Mutations in an antibody Fv modelled against a DUF4157 protein

The target is a DUF4157 domain-containing protein from Planctomycetota, and the sequence used may be one domain of it.

Target sequence: MHSRISQRAWTLWLLTWAAPWSLVGAMFGLLGLATGGGAQRTGRVLEFWGGVPAWILGKMPIAGGASAITLGHVVLARSRPLLDQTRSHEAIHVAQYELLGPFFIPAYLGYSLWLWCVGLDPYFDNPFEKEAYGVSETRAPHQH

Starting antibody Fv: VH: EVQLVESGGGLIQPGGSLRLSCVVSGFTLSNYSMSWIRQAPGKGLEWVSVIGVEGETYYADSVKGRFTISRDSSQNTLYLQMNSLRAEDTAVYYCARAYPGFDAWGQGTLVTVSS VL: DIQMTQSPSPLSASVGDRVTITCQASQDIGDVLNWYQQKPGKAPKLLIHDASYLYAGVPSRFSGSGSGTDFTFTISSLQPEDIATYYCQQDLDYPLTFGGGTKVEIK

This is the structural model for those sequences.
């Protein structure tokens, strides 16, 4: 039988472990709020939509433009409907940050670079994206 | 294989009620934002309602207060309860899965509201 | 509410022609716009999401462009199987809204 203190300590560890990227996400989220966006909390995740970060997401050259992105325990989405539509996918990325902490992004980029070098797709063939699409049961736009 | 199958449409008098069902297979219903979209005969598409992953609901103004979207995740079934039906509600009703956009649709069920 | 205006409607073209359909939003929607194809008696199919990104399995003759309020959908070389009605749809805010549709016919 595990105590409530153990569960709270584990949650605090996960938040701290992913915190470097959560802070980057929060900075963009606050920029979004300052430029006309919105925010809400869903469990342990802070969710933001709209504003300047939404415009930046639309210009990203990946996966048909990014509808949303996860940074630690922060999700940034282009719009409220797109946030609602991508929540399951981004929740898998939150779990990946909780597993790998600050090393998630280096690991992600390392896989993307390797895939590029062997002639595969740096986004759709990336194991982290395959997991997020597979577990969320969302079909990726240009699967190979 | 992703499939969505609507049922429950038919002929009903104005002021009546009808419940549409959409049985899905090939995916877990509660992992997706699910919508009802309708199309009056010879007309364009009109979004009706959505139920999100966390159970949040939104409605078009034309149906707000009369229609209720719901789901039963154990049966992989989406519902649309339509009350106080009007002639302008006559349409083919589609259920659709979102992400990205509406990437999977059922074949639709016809609802006719006529005296 | 965000209103979506499509033109032209209807449109007639010959096989092999470049076909262009436009969609105008009543406010800036960035690029959160989708395009659908609907053949008579069938459910719509998603062709393009986020203004310019081709959905999986969609032929490369279909393309989209634009941002802000003005969007363009293009069929580079019209095929007989492309006879359908095409709709734009915005994903910026609820209620989600569709354009009025553009019916494409062969001359």
């Amino acid at each position: 039988m595990h105590s409530r203190i153990s569960q709270r300590a584990w949650t605090l560890w996960l938040l701290t472990w992913a915190a470097p990227w959560s802070l980057v996400g929060a900075m963009f989220g606050l920029l979004g709020l300052a430029t006309g966006g919105g925010a809400q909390r869903t469990g342990r995740v802070l969710e933001f939509w709209g504003g300047v970060p939404a415009w930046i997401l639309g210009k990203m050259p990946i996966a048909g433009g990014a509808s949303a992105i996860t940074l630690g325990h922060v999700v940034l989405a282009r719009s409220r409907p797109l946030l609602d539509q991508t929540r399951s996918h981004e929740a898998i990325h939150v779990a990946q940050y909780e597993l790998l902490g600050p090393f998630f992004i280096p690991a992600y980029l390392g896989y993307s670079l390797w895939l590029w070098c062997v002639g595969l797709d740096p986004y759709f063939d990336n194991p982290f994206e395959k997991e997020a699409y597979g577990v969320s049961e969302t079909r990726a736009p240009h699967q190979h | 294989e992703v499939q969505l199958v609507e049922s429950g449409g038919g002929l009903i008098q104005p002021g009546g009620s009808l419940r549409l069902s959409c049985v899905v297979s090939g995916f877990t219903l509660s992992n997706y934002s699910m919508s009802w979209i309708r199309q009056a005969p010879g007309k364009g598409l009109e979004w009706v309602s959505v139920i999100g992953v966390e159970g949040e609901t939104y409605y078009a103004d034309s149906v707000k207060g009369r229609f209720t979207i719901s789901r039963d995740s154990s049966q992989n079934t989406l519902y649309l309860q339509m009350n106080s039906l009007r002639a302008e509600d006559t349409a083919v009703y589609y259920c659709a899965r979102a992400y990205p956009g509406f990437d999977a649709w059922g074949q639709g069920t016809l609802v006719t509201v006529s005296s | 509410d965000i209103q979506m205006t499509q033109s032209p409607s209807p449109l007639s073209a010959s096989v092999g022609d470049r076909v262009t359909i436009t969609c105008q939003a009543s406010q800036d929607i960035g690029d959160v716009l989708n395009w659908y194809q609907q053949k008579p008696g069938k459910a719509p199919k998603l062709l393009i999401h986020d203004a310019s990104y081709l959905y999986a399995g969609v032929p490369s003759r279909f393309s989209g462009s634009g941002s802000g309020t003005d969007f363009t959908f293009t069929i580079s070389s019209l095929q007989p199987e492309d006879i359908a009605t095409y709709y734009c749809q915005q994903d910026l805010d609820y209620p989600l809204t569709f354009g009025g549709g553009t019916k494409v016919e062969i001359k």

The site centres on target residues Arg78 to His89, a loop and helical stretch mixing charged, polar and hydrophobic side chains, flanked by the Gly65 loop and the C-terminal region. Numbering is sequential along each chain, and antibody residues are marked heavy-chain or light-chain. All structures are computed, and changes in binding reflect a prediction model's assessment of each interface, not measurements.

1. The first variant has asparagine in place of heavy-chain Tyr32, a CDR-H1 residue that only grazes target Glu137. Predicted affinity rises, and this becomes the best design so far. The asparagine lightly touches target Ser88 and Thr138, while heavy-chain Tyr99 moves from target Tyr133 to Ser67. A smaller side chain may let the loops settle, but the contacts offer no clear explanation.

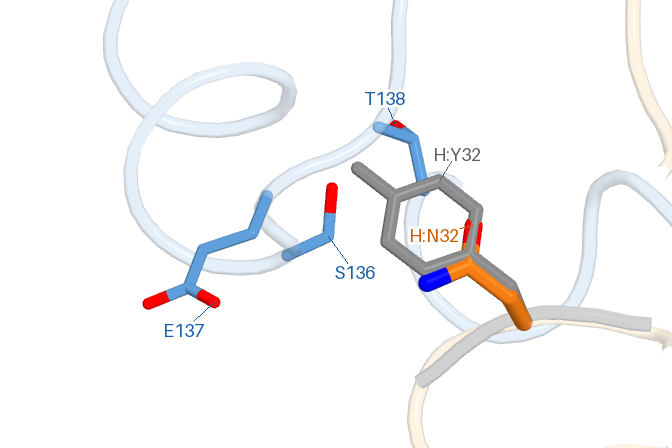
Asparagine (orange, new) in place of heavy-chain Tyr32 (gray, old), with target Ser136, Glu137 and Thr138 in blue. In every panel, a dashed line is a polar contact in that particular model; the description keeps to bonds found in a majority of the models.

2. Serine goes in place of heavy-chain Asn31, which hydrogen-bonds to target Ser88 and Ser136, and leucine in place of heavy-chain Gly101, which has no stable contact. Predicted affinity falls sharply. The serine keeps only the Ser88 bond, the leucine meets target Pro141, and heavy-chain Ser33 and Ala98 stop packing against target Gln85. Added bulk in CDR-H3 may disturb that packing, though neither mutation is isolated.

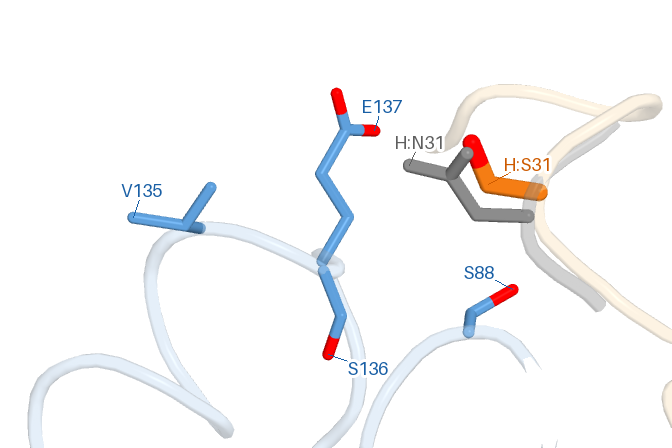
Serine in place of heavy-chain Asn31, with target Ser88, Val135, Ser136 and Glu137.

3. This variant has serine in place of heavy-chain Asp103, a salt-bridge partner of target Arg139, and glutamate in place of light-chain Asp91, which hydrogen-bonds to target Ser79 and Gln85. The pair is predicted to be severely damaging. The glutamate preserves those bonds, but the serine loses contact. The missing salt bridge is a plausible cause, as is crowding by the longer acid.

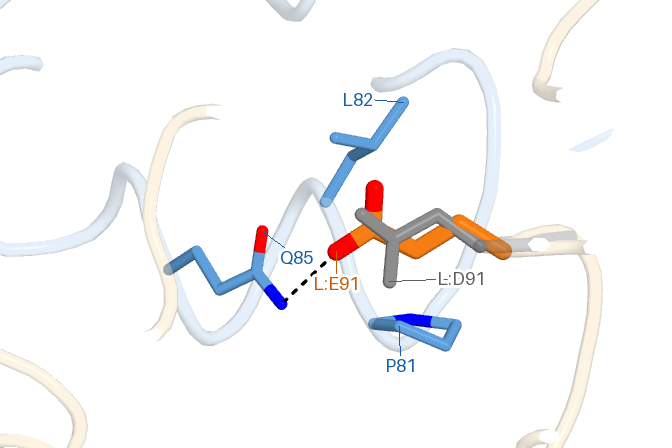
Glutamate in place of light-chain Asp91, with target Pro81, Leu82 and Gln85.

4. Glycine goes in place of heavy-chain Pro100, which brushes target Arg139 and Pro141, and alanine in place of light-chain Val32, which rests against target Leu82. Predicted affinity is essentially unchanged, and neither is kept. The glycine backbone hydrogen-bonds to target Gln85 and heavy-chain Tyr99 engages target His89 and Tyr133, perhaps offsetting the lost Leu82 packing.

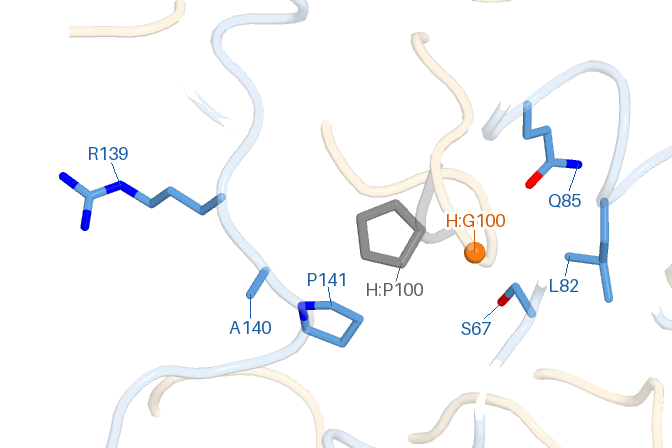
Glycine in place of heavy-chain Pro100, with target Gln85, Arg139 and Pro141.

5. Leucine goes in place of heavy-chain Glu54, which lies against target Thr42, and asparagine in place of light-chain Asp50, which skims target Ser67 and Arg78. The combination is predicted to be advantageous, and both are carried forward. The leucine packs against Thr42 and target Arg87, the asparagine hydrogen-bonds to Ser67, and heavy-chain Tyr99 engages target His89 and Tyr133. Neither acid was forming a salt bridge, so neutral residues may be easier to bury.

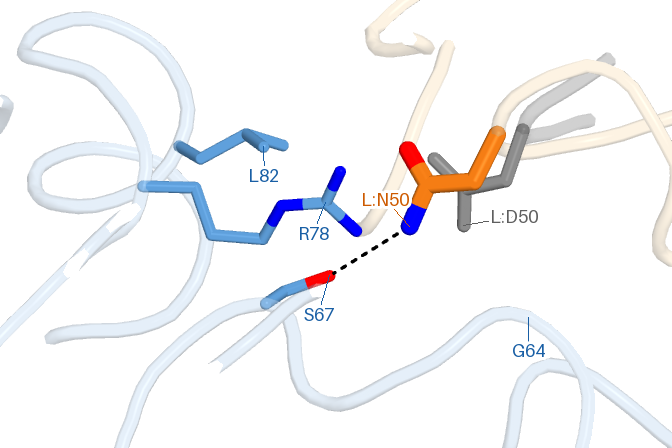
Asparagine in place of light-chain Asp50, with target Gly64, Ser67, Arg78 and Leu82.

6. Next come aspartate in place of heavy-chain Tyr58, which hydrogen-bonds to target Arg80, and phenylalanine in place of light-chain Tyr94, which covers target Pro81 and hydrogen-bonds to Asp84. Predicted affinity falls. The aspartate makes no lasting contact, and the phenylalanine keeps only the Pro81 packing. New heavy-chain bonds to Asp84 apparently fail to compensate for what the tyrosines supplied.

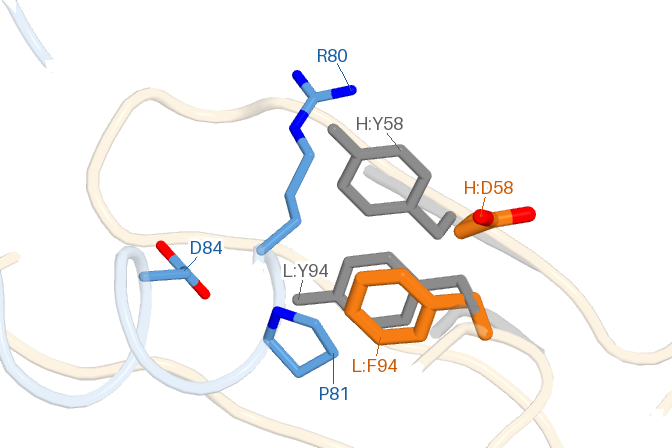
Phenylalanine in place of light-chain Tyr94 and aspartate in place of heavy-chain Tyr58, with target Arg80, Pro81 and Asp84.

7. Alanine in place of light-chain Val32, the residue against target Leu82, now appears alone. It is predicted to be damaging. The alanine scarcely reaches Leu82, and the backbone bond from heavy-chain Gly101 to target Gln85 disappears. A methyl group is probably too small here, a cost that the glycine in variant 4 may have masked.

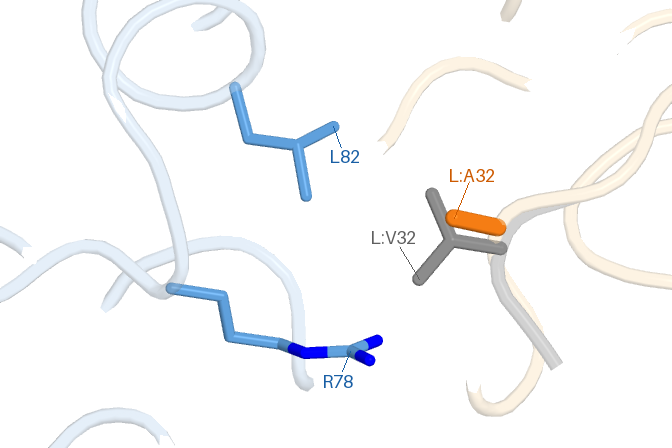
Alanine in place of light-chain Val32, with target Arg78 and Leu82 and the old binder overlaid on the new pose.

8. Aspartate goes in place of heavy-chain Val53, which grazes target Ser88, and valine in place of light-chain Tyr53, which spans target Ala63, Gly64 and His142. Predicted affinity falls relative to the best design so far. The aspartate hydrogen-bonds to Ser88, but the new valine reaches only Ala63, and heavy-chain Tyr99 leaves target His89 and Tyr133. Lost aromatic packing may outweigh the polar gain.

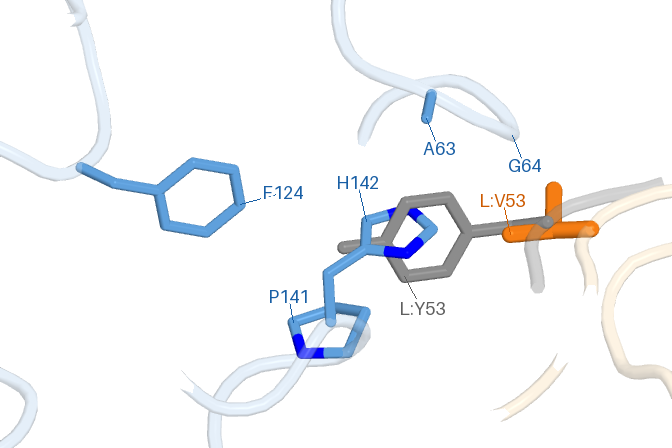
Valine in place of light-chain Tyr53, with target Ala63, Gly64 and His142.

9. This variant has glutamine in place of light-chain His49, a framework residue in slight contact with target Ser67. The mutation is predicted to be tolerated but is not retained. The glutamine makes no persistent contact, and some packing on target His89 and Pro141 is lost while heavy-chain Asn32 meets target Ser136. The histidine seems to contribute little here.

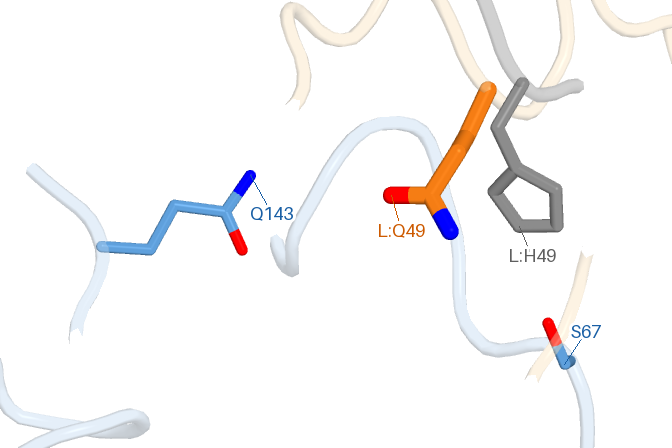
Glutamine in place of light-chain His49, with target Ser67 and Gln143.

10. Arginine goes in place of heavy-chain Pro100, which sits against target Pro141, and asparagine in place of light-chain Asp31, which forms a salt bridge with target Arg78. Predicted affinity rises, and both join the best design so far. The arginine hydrogen-bonds to target Ser67 and Tyr133, and through its backbone to Gln85. The asparagine bonds to Arg78 and the target Gly64 backbone, while light-chain Asn50 gains bonds to the same loop. This wider polar network probably explains the gain, which cannot be assigned to either mutation alone.

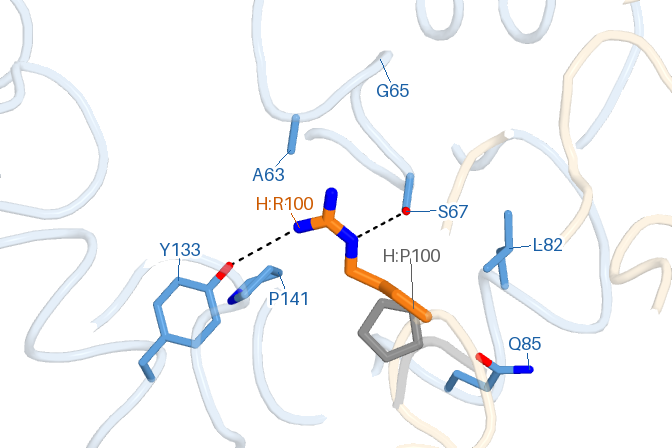
Arginine in place of heavy-chain Pro100, with target Ser67, Gln85, Tyr133 and Pro141.

11. The next variant has arginine in place of heavy-chain Ser33, which packs against target Gln85. A large fall in predicted affinity follows. The arginine reaches target Pro81 and Asp84, but the pose shifts, and heavy-chain Thr28 and Asn31 lose their bonds to target Glu137 and Ser88, respectively. The space appears too tight for so long a side chain.

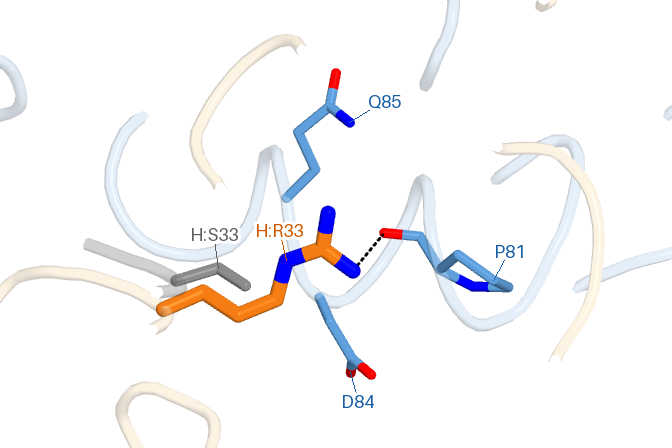
Arginine in place of heavy-chain Ser33, with target Pro81, Asp84 and Gln85.

12. Methionine goes in place of light-chain Val32, the neighbour of target Leu82. Predicted affinity holds level, and valine stays. The methionine maintains the Leu82 packing and extends to target Arg78. Taken with alanine, this suggests that covering Leu82 matters but extra length adds little.

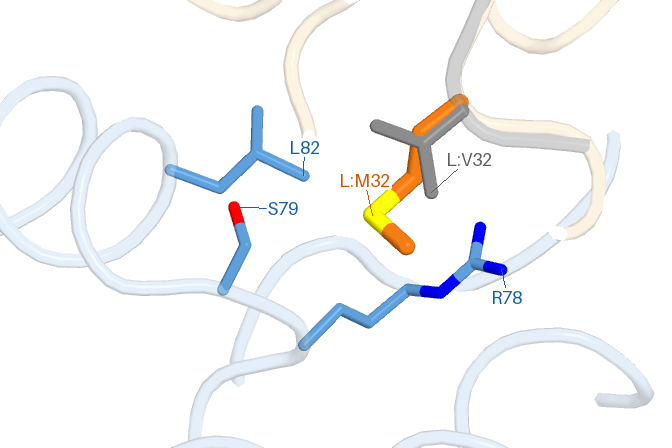
Methionine in place of light-chain Val32, with target Arg78, Ser79 and Leu82.

13. Methionine in place of light-chain Val32, beside target Leu82, is paired with leucine in place of heavy-chain Gly101, whose backbone hydrogen-bonds to target Gln85. Together they are predicted to be damaging. The methionine packs as before, but Gln85 loses its bonds to this heavy-chain position and to light-chain Asp91, and heavy-chain Arg100 loses its bond to target Ser67. Since methionine alone is tolerated, the leucine is the likely cause, perhaps by crowding this version of CDR-H3.

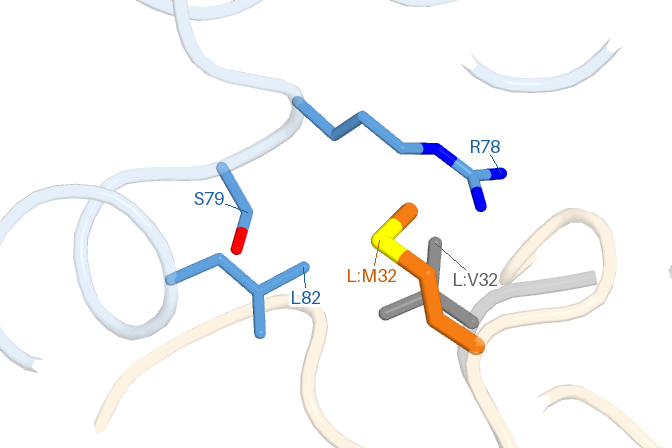
Methionine in place of light-chain Val32, shown with target Arg78, Ser79 and Leu82.

14. Aspartate goes in place of heavy-chain Glu56, which forms a salt bridge with target Arg87 and lies near the like-charged target Asp84. The mutation is predicted to be neutral and is not adopted. The shorter acid loses the bridge and remains near Asp84, suggesting that this ion pair contributes little.

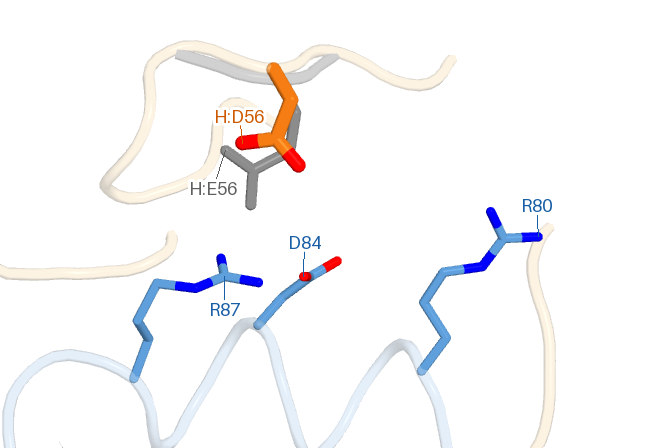
Aspartate in place of heavy-chain Glu56, with target Arg80, Asp84 and Arg87.

15. This variant has serine in place of heavy-chain Asn31, whose backbone bonds to target Ser88, and methionine in place of light-chain Val32, against target Leu82. Predicted affinity barely moves, and neither is kept. The backbone bond, which needs no particular side chain, survives, and the methionine again covers Leu82 and target Arg78. This hints that leucine was the greater problem in variant 2, although the background differs.

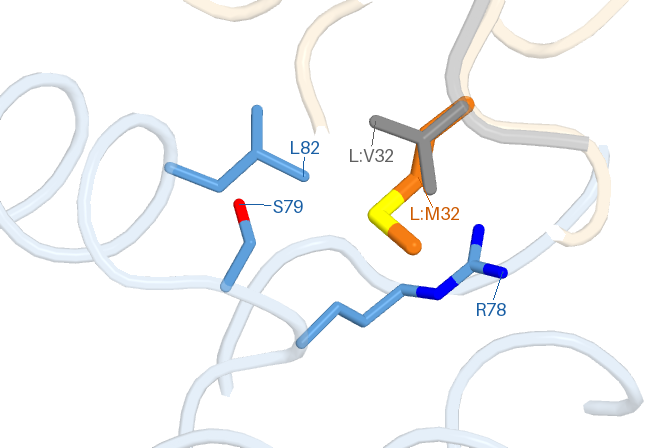
Methionine in place of light-chain Val32, alongside target Arg78, Ser79 and Leu82.

16. Leucine goes in place of both heavy-chain Ala98, which packs against target Gln85, and heavy-chain Gly101, whose backbone bonds to it. The pair is predicted to be tolerated but is not carried forward. Heavy-chain Leu98 now supplies a backbone bond to Gln85, and heavy-chain Leu101 packs against target Phe124 and Tyr133. Heavy-chain Arg97 forms a salt bridge with target Glu137 as heavy-chain Thr28 lets go of it. A rearranged CDR-H3 may accommodate bulk that earlier variants could not.

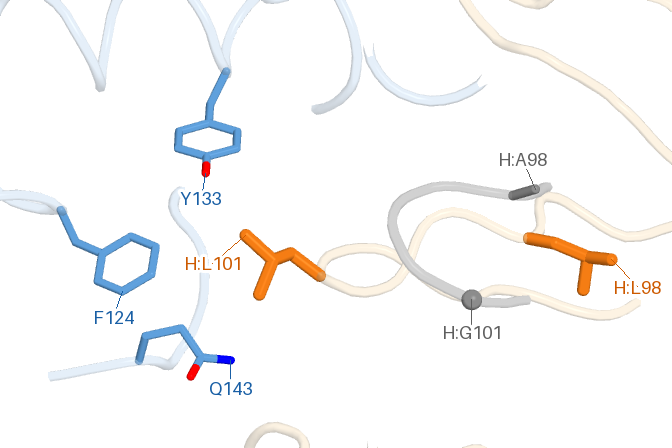
Leucine in place of heavy-chain Gly101 and Ala98, with target Phe124, Tyr133 and Gln143 and the old binder overlaid on the new pose.

The best design overall is variant 10, carrying heavy-chain Asn32, Leu54 and Arg100 and light-chain Asn31 and Asn50. Its predicted affinity is far above that of the start, and its interface is modelled with confidence.

Final antibody Fv: VH: EVQLVESGGGLIQPGGSLRLSCVVSGFTLSNNSMSWIRQAPGKGLEWVSVIGVLGETYYADSVKGRFTISRDSSQNTLYLQMNSLRAEDTAVYYCARAYRGFDAWGQGTLVTVSS VL: DIQMTQSPSPLSASVGDRVTITCQASQDIGNVLNWYQQKPGKAPKLLIHNASYLYAGVPSRFSGSGSGTDFTFTISSLQPEDIATYYCQQDLDYPLTFGGGTKVEIK

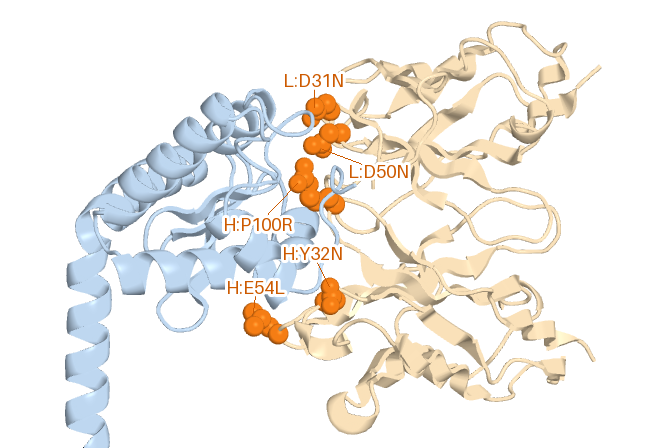
The final complex, with the target in pale blue, the binder in pale orange and side chains that differ from the start as orange spheres.

The predictions favor a binder that surrounds target Gln85 closely, with small residues at heavy-chain 33, 98 and 101, backbone hydrogen bonds from CDR-H3, and light-chain Asp91. Target Leu82 suits valine or methionine at light-chain 32. Tyrosines carry much of the remaining interface: heavy-chain 58 and light-chain 94 at target Arg80 to Asp84, heavy-chain 99 at target His89 and Tyr133, and light-chain 53 at target Ala63 and His142. The target's Ala63 to Ser67 loop is best met by hydrogen-bond donors, namely heavy-chain Arg100 and light-chain Asn31 and Asn50. Leucine at heavy-chain 54 suits target Thr42 and Arg87, and asparagine is preferred to tyrosine at heavy-chain 32.

The predictions disfavor arginine at heavy-chain 33, alanine alone at light-chain 32, and leucine at heavy-chain 101 unless heavy-chain 98 changes with it. Replacing the contacting tyrosines, or altering heavy-chain Asp103 and light-chain Asp91, also looks risky, although that evidence comes only from paired mutations.